Client: The target is endoribonuclease YoeB from Oribacterium sinus: MYELKFTKQASKDYKKALQSNLKDIFEKILDELEQNPYQPPTEKLLGYPIPTFSKRVNIKHRIVYNVDNENNVVKILSMWSHYETI

Our starting minibinder is: SDLEKLKALLAEREALGQKILAMLKAKKNGKPFSARAYERNMARFDKTEMLIVATIHKMIADGTEGAEEMFEDFNDYLESSFDEAADLQLELQ

Co-folded model of the target and the binder:
Amino acid sequence: MYELKFTKQASKDYKKALQSNLKDIFEKILDELEQNPYQPPTEKLLGYPIPTFSKRVNIKHRIVYNVDNENNVVKILSMWSHYETI
Amino acid sequence: SDLEKLKALLAEREALGQKILAMLKAKKNGKPFSARAYERNMARFDKTEMLIVATIHKMIADGTEGAEEMFEDFNDYLESSFDEAADLQLELQ
Repeated sequence: MYELKFTKQASKDYKKALQSNLKDIFEKILDELEQNPYQPPTEKLLGYPIPTFSKRVNIKHRIVYNVDNENNVVKILSMWSHYETI
Repeated sequence: SDLEKLKALLAEREALGQKILAMLKAKKNGKPFSARAYERNMARFDKTEMLIVATIHKMIADGTEGAEEMFEDFNDYLESSFDEAADLQLELQ
């Protein structure tokens, strides 16, 4: 099991997700990430210094996260419409 | 050039999004629907979006003037586009 941690941006996004008609879908995907952040489908994002992935929710939304296997942590970077600048 | 690549990727993503929207509208109206073609278009849409982000990140790293504004503009577009398609995706699946 992985612990989920949220950045400031991801916490703001999560509030949007909880107030939306997509709440159940987002919570299902977060549960999947806690169990196995490598479970397909997921896309590895290029150019990040830490292994960073994107799980598509629908045409507008995705969850962007990285994985720290040493500490069993999944860090959610964003989970609405935006990508973060590196 | 990276700018020419970016313009092509943006056009491709838009075309794929419009195709996905058209397929969802057709499905809602009871017309034939290929789940395999739909999933292929979604996967291509995803990959195209990833390549857009990677290209702009490279332009920022290279010091290309205006690249950070391009990234902000892309994020704004992501937030303001394809609302109807997202609504249909929820309604139909």

Where do they meet?

Consultant: Binder helix 2 covers the target's Leu45 and Leu46 and forms salt bridges with its Arg56 and Arg62. Helices 2 and 3 surround target Tyr83, while helix 4 and the preceding loop meet target Ile59 and Lys60. Every structure and change in binding discussed here is computed rather than measured.

Client: We are deciding what to keep, so should the S81N candidate bind worse than our reference, the starting design?

Consultant: No, it should bind about the same. Binder Ser81, in the loop, makes a backbone hydrogen bond to target Lys60. Asparagine only grazes that residue, so the bond seems dispensable.

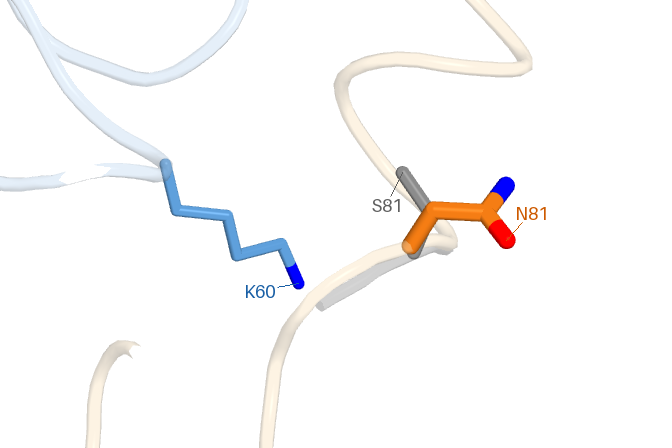
S81N beside target Lys60, with the old side chain gray, the new one orange and the target blue. Dashes in these pictures mark polar contacts in a single prediction; a bond that most other predictions lack is treated as absent in the text.

Client: Tell me whether I20G with L90N gains or loses affinity.

Consultant: It loses predicted affinity. Glycine removes helix 1's packing against target Ile59. In helix 4, Asn90 still touches target Leu22 but trades packing on target Asn21 for a hydrogen bond. Losing hydrophobic surface may be the cost, though neither mutation can be singled out.

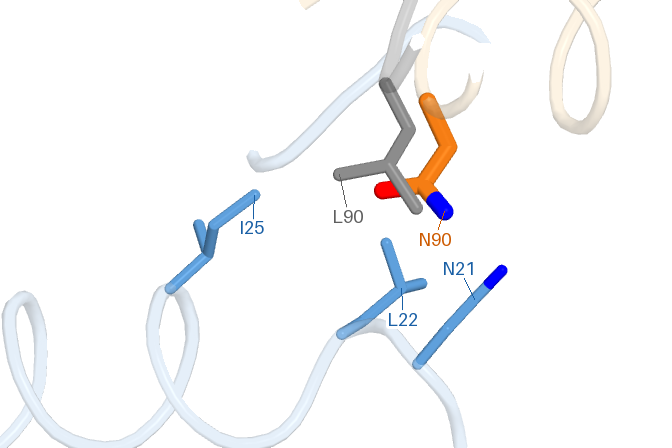
L90N with target Asn21, Leu22 and Ile25.

Client: Is L78D with Q89I an improvement over the reference?

Consultant: No, it is a large predicted step backward. Binder Leu78 normally rests against target Tyr83, and binder Gln89 hydrogen-bonds to the backbone of target Ile59. This candidate cannot be placed reliably on the target, so its new contacts are unknown.

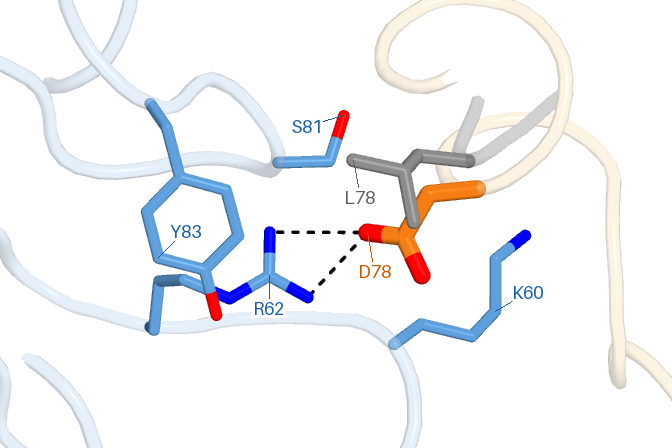
L78D with target Lys60, Arg62, Ser81 and Tyr83.

Client: If F82G were the only difference, would binding remain the same?

Consultant: Yes, it is expected to. The binder loop's Phe82 lies against target Ile59, which glycine hardly reaches. Several other binder residues cover Ile59, perhaps making the ring redundant.

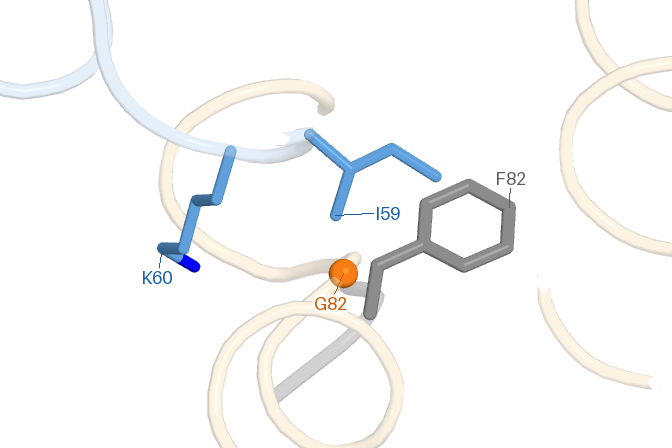
F82G with target Ile59 and Lys60.

Client: Would I20A make a stronger or a weaker candidate?

Consultant: Neither; it is modelled as equivalent. Alanine gives up most of the contact with target Ile59, but binder Met42 now reaches that residue and may compensate.

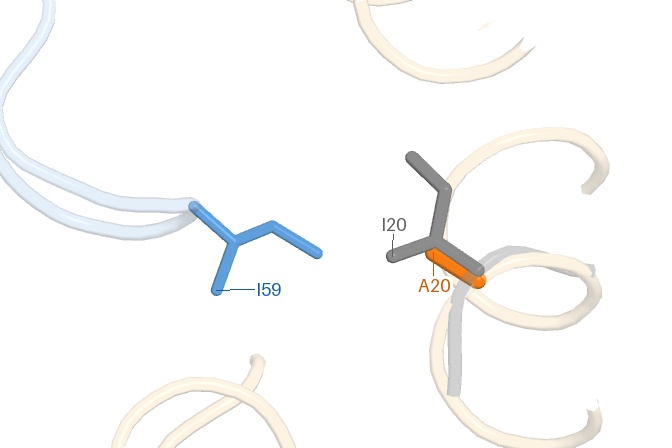
I20A beside target Ile59.

Client: Should M42L bind worse than the reference?

Consultant: No, the prediction is about the same. Met42 in binder helix 2 leans on target Arg56, whereas leucine makes no lasting contact, so that packing appears to matter little.

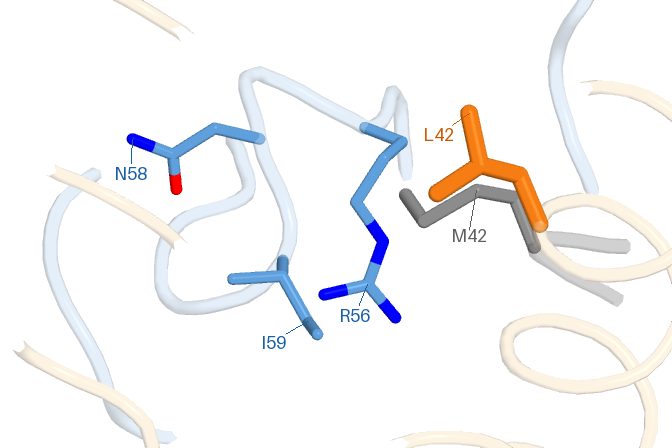
M42L with target Arg56, Asn58 and Ile59.

Client: Does Q89I alone gain or lose affinity?

Consultant: It is predicted to lose affinity. In binder helix 4, isoleucine still touches target Ile59, but loses glutamine's hydrogen bond to that backbone and its contact with target Asn58. A hydrocarbon side chain cannot satisfy a polar backbone group, which probably explains the loss.

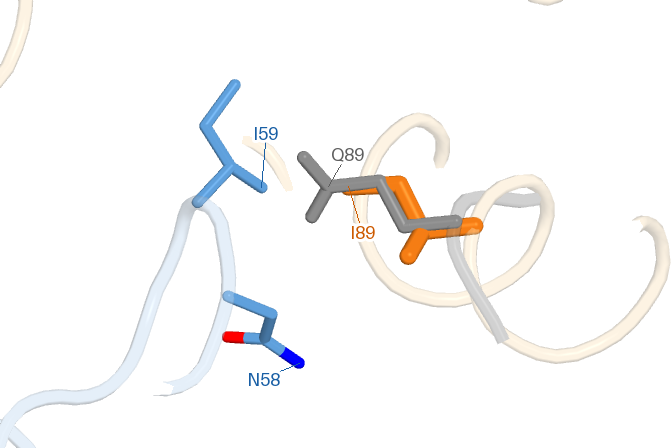
Q89I with target Asn58 and Ile59.

Client: Is E39D with F71M an improvement?

Consultant: Yes, a predicted improvement, and it becomes the reference. Binder position 39 has no stable contact either way. In helix 3, Met71 keeps phenylalanine's packing on target Tyr83 and Thr85, though not Glu84. Binder His57 gains a hydrogen bond to that glutamate's backbone, while binder Ile60 and Phe74 reach target Thr85 and Tyr83, respectively. Flexible methionine may let its neighbours settle, but the credit belongs to the pair.

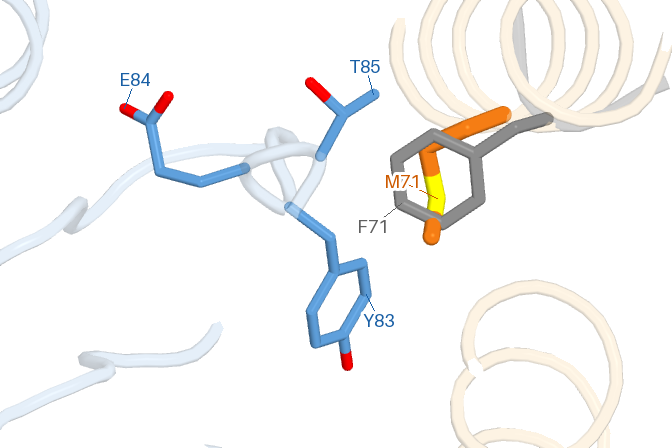
F71M with target Tyr83, Glu84 and Thr85.

Client: With L78G as the only difference from that reference, would binding stay the same?

Consultant: No, computed binding falls sharply. Leu78 in binder helix 3 nestles against target Ser81 and Tyr83 and makes a backbone hydrogen bond to target Lys60. Glycine keeps only faint contacts, probably leaving a cavity and loosening the helix.

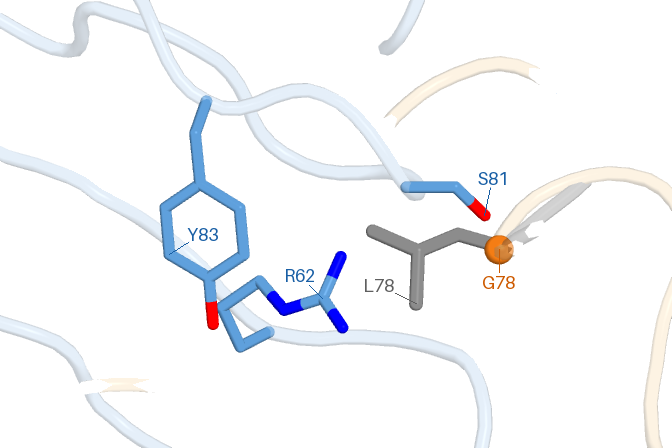
L78G with target Arg62, Ser81 and Tyr83.

Client: Would L78Y with A86Q be stronger or weaker?

Consultant: Much weaker, by the prediction. Binder Tyr78 adds a hydrogen bond to target Arg56, and Gln86 in helix 4 adds one to target His61. However, position 78 leaves target Tyr83, and binder Ser81 and Asp83 lose contacts with target Lys60. The larger side chains may disturb the fit more than their new bonds repay.

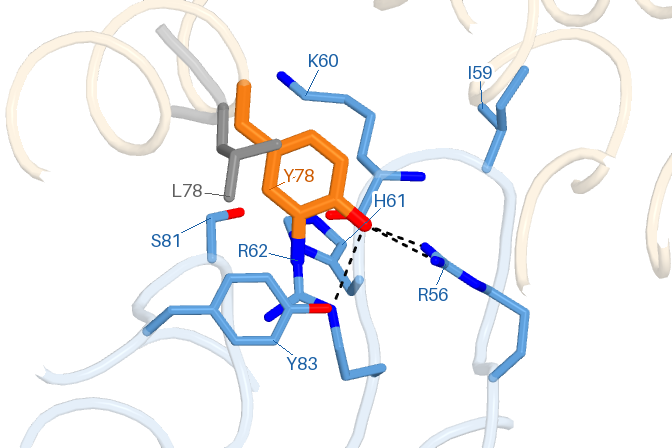
L78Y with target Arg56, Ile59, Lys60, His61, Arg62, Ser81 and Tyr83.

Client: Should we expect E68R with N75E to bind worse?

Consultant: No, expect about the same. Both sit in binder helix 3, where position 68 only brushes the target either way. Glu75 loses asparagine's hydrogen bond to target His82, but still packs there and bonds to the backbone of target Tyr83, which may suffice.

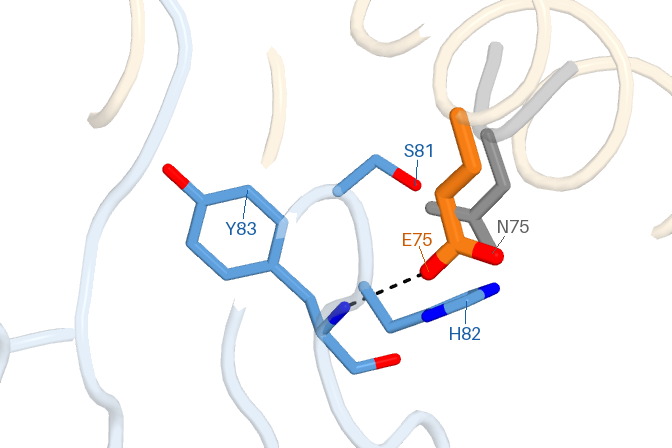
N75E with target Ser81, His82 and Tyr83.

Client: Tell me whether Q89E gains or loses affinity.

Consultant: It gains predicted affinity and joins the reference. Like glutamine, binder Glu89 touches target Asn58 and hydrogen-bonds to the backbone of target Ile59, so local contacts don't explain the gain. Elsewhere, binder Asp46 gains a salt bridge to target Arg62 as binder Glu49 loses one to target Arg56. Extra negative charge may suit this basic surface.

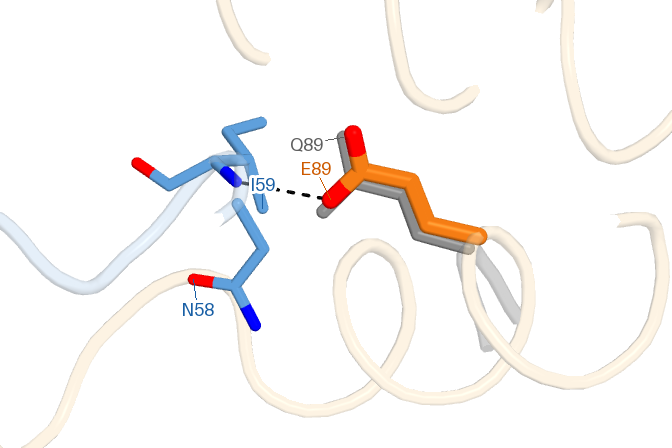
Q89E with target Asn58 and Ile59.

Client: Does R13M with N75F improve on that?

Consultant: No, predicted binding is far worse. Met13 in binder helix 1 removes a positive charge near target Arg62, which looks helpful. But binder Phe75 loses the hydrogen bond to target Tyr83's backbone, and the binder shifts, shedding contacts with target Leu46. I suspect the phenylalanine, although the pair leaves that open.

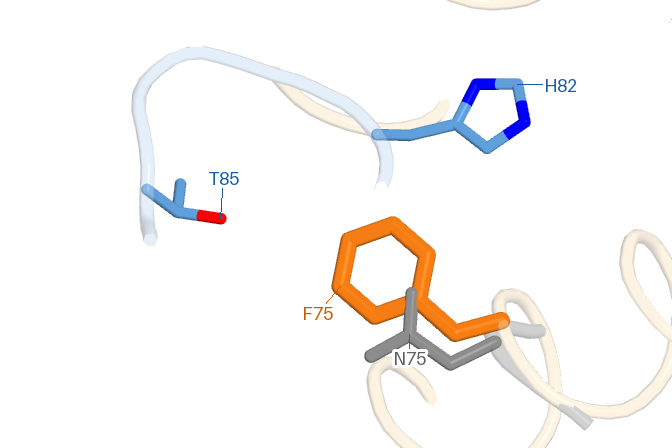
N75F with target His82 and Thr85, the old binder overlaid on the new pose.

Client: If A54S and A85K were the only differences, would binding hold steady?

Consultant: No, it is expected to drop steeply. Ala54 in binder helix 2 sits against target Leu46; serine scarcely does, and binder Met50 loses that contact too. In helix 4, Lys85 touches target Ile59 as alanine does. A hydroxyl beside a hydrophobic patch, a positive charge near basic residues, or both could be responsible.

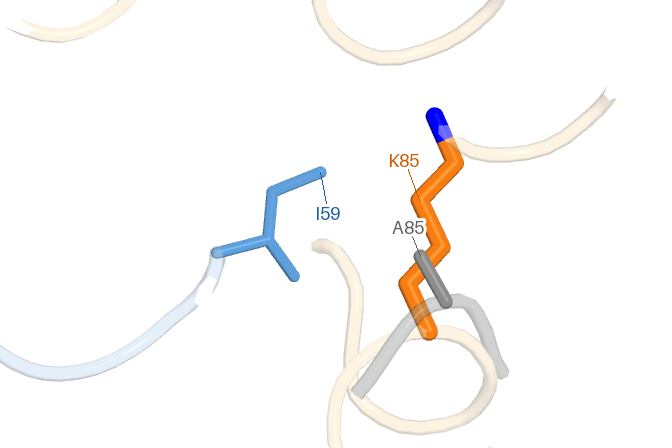
A85K beside target Ile59.

Client: Would D62N be a stronger or a weaker candidate?

Consultant: Neither; the predictions are equivalent. Position 62 in binder helix 2 makes no lasting target contact with either side chain.

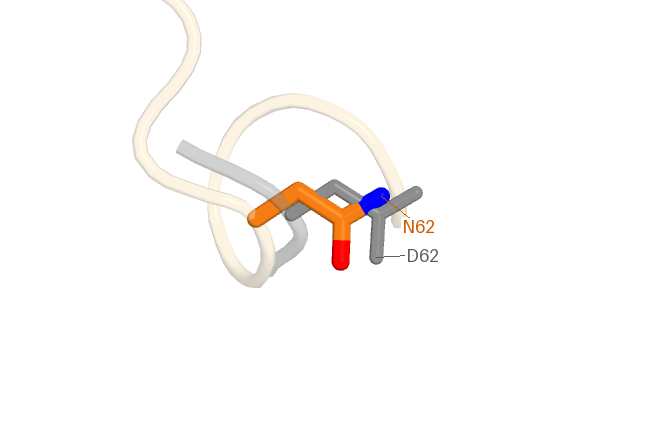
D62N, with no target residue near enough to draw.

Client: Should M50I bind worse than the reference?

Consultant: No, it is predicted to bind better, so it carries forward. In binder helix 2, isoleucine touches target Glu43, Leu45 and Leu46 just as methionine does. The contacts don't explain the gain, though a stiffer side chain may lose less freedom on binding.

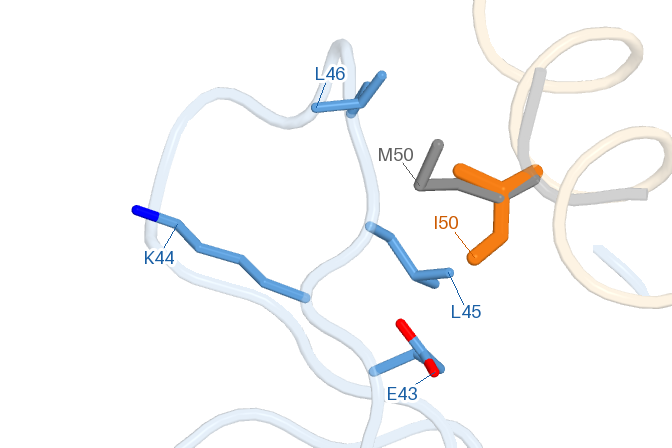
M50I with target Glu43, Lys44, Leu45 and Leu46.

Client: Does H57K gain or lose affinity?

Consultant: Neither; predicted affinity is about unchanged, and histidine stays. In binder helix 2, lysine keeps the contact with target Tyr48 and the bond to target Glu84's backbone. It also reaches target Gly47 and swaps packing on target Ile86 for a bond to its backbone, apparently an even trade.

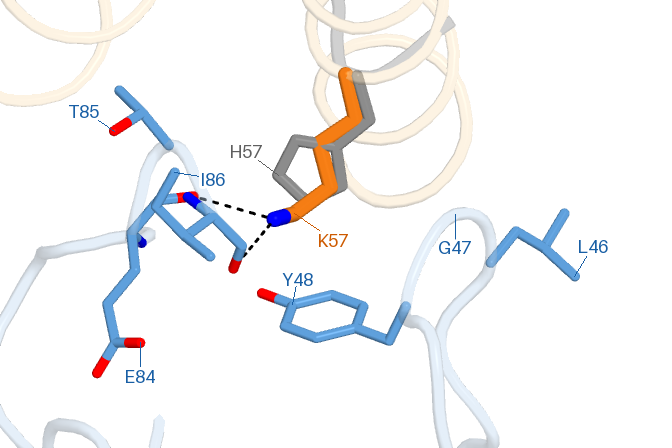
H57K with target Leu46, Gly47, Tyr48, Glu84, Thr85 and Ile86.

Client: Which design comes out best?

Consultant: The one carrying E39D, M50I, F71M and Q89E, predicted to bind far better than the start, with a confidently modelled interface: SDLEKLKALLAEREALGQKILAMLKAKKNGKPFSARAYDRNMARFDKTEILIVATIHKMIADGTEGAEEMMEDFNDYLESSFDEAADLELELQ

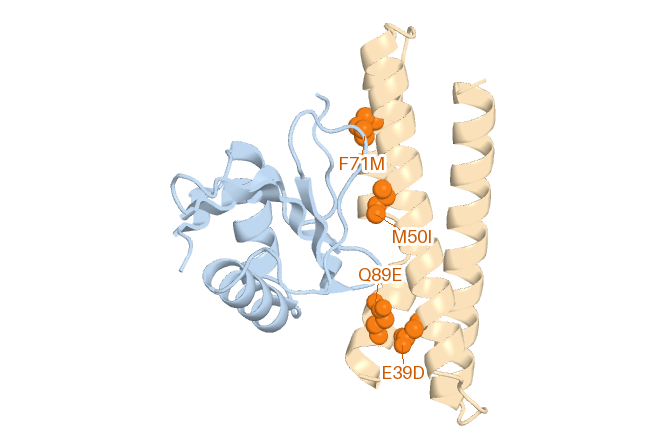
The final complex, with the target pale blue, the binder pale orange and the mutated side chains as orange spheres.

Client: What does this target want from a binder?

Consultant: The predictions favor well-fitted hydrophobic side chains at two patches. Against target Tyr83, keep binder Leu78, with Met71 alongside, though the latter is only supported together with Asp39. Over target Leu45 and Leu46, they favor binder Ile50 and a small, nonpolar Ala54.

They also favor hydrogen bonds to the target's backbone, from asparagine or glutamate at binder position 75 and preferably glutamate at 89. Acidic binder residues 46, 49, 79 and 83 pair with the target's arginines and lysines, although no candidate tests them. Binder positions 42, 57, 62, 81 and 82 tolerate the substitutions tried, and 20 accepts alanine.

Avoid glycine at binder position 78 and isoleucine at 89. On the evidence of paired mutations, also be wary of aspartate or tyrosine at 78, phenylalanine at 75, I20G with L90N, and A54S with A85K.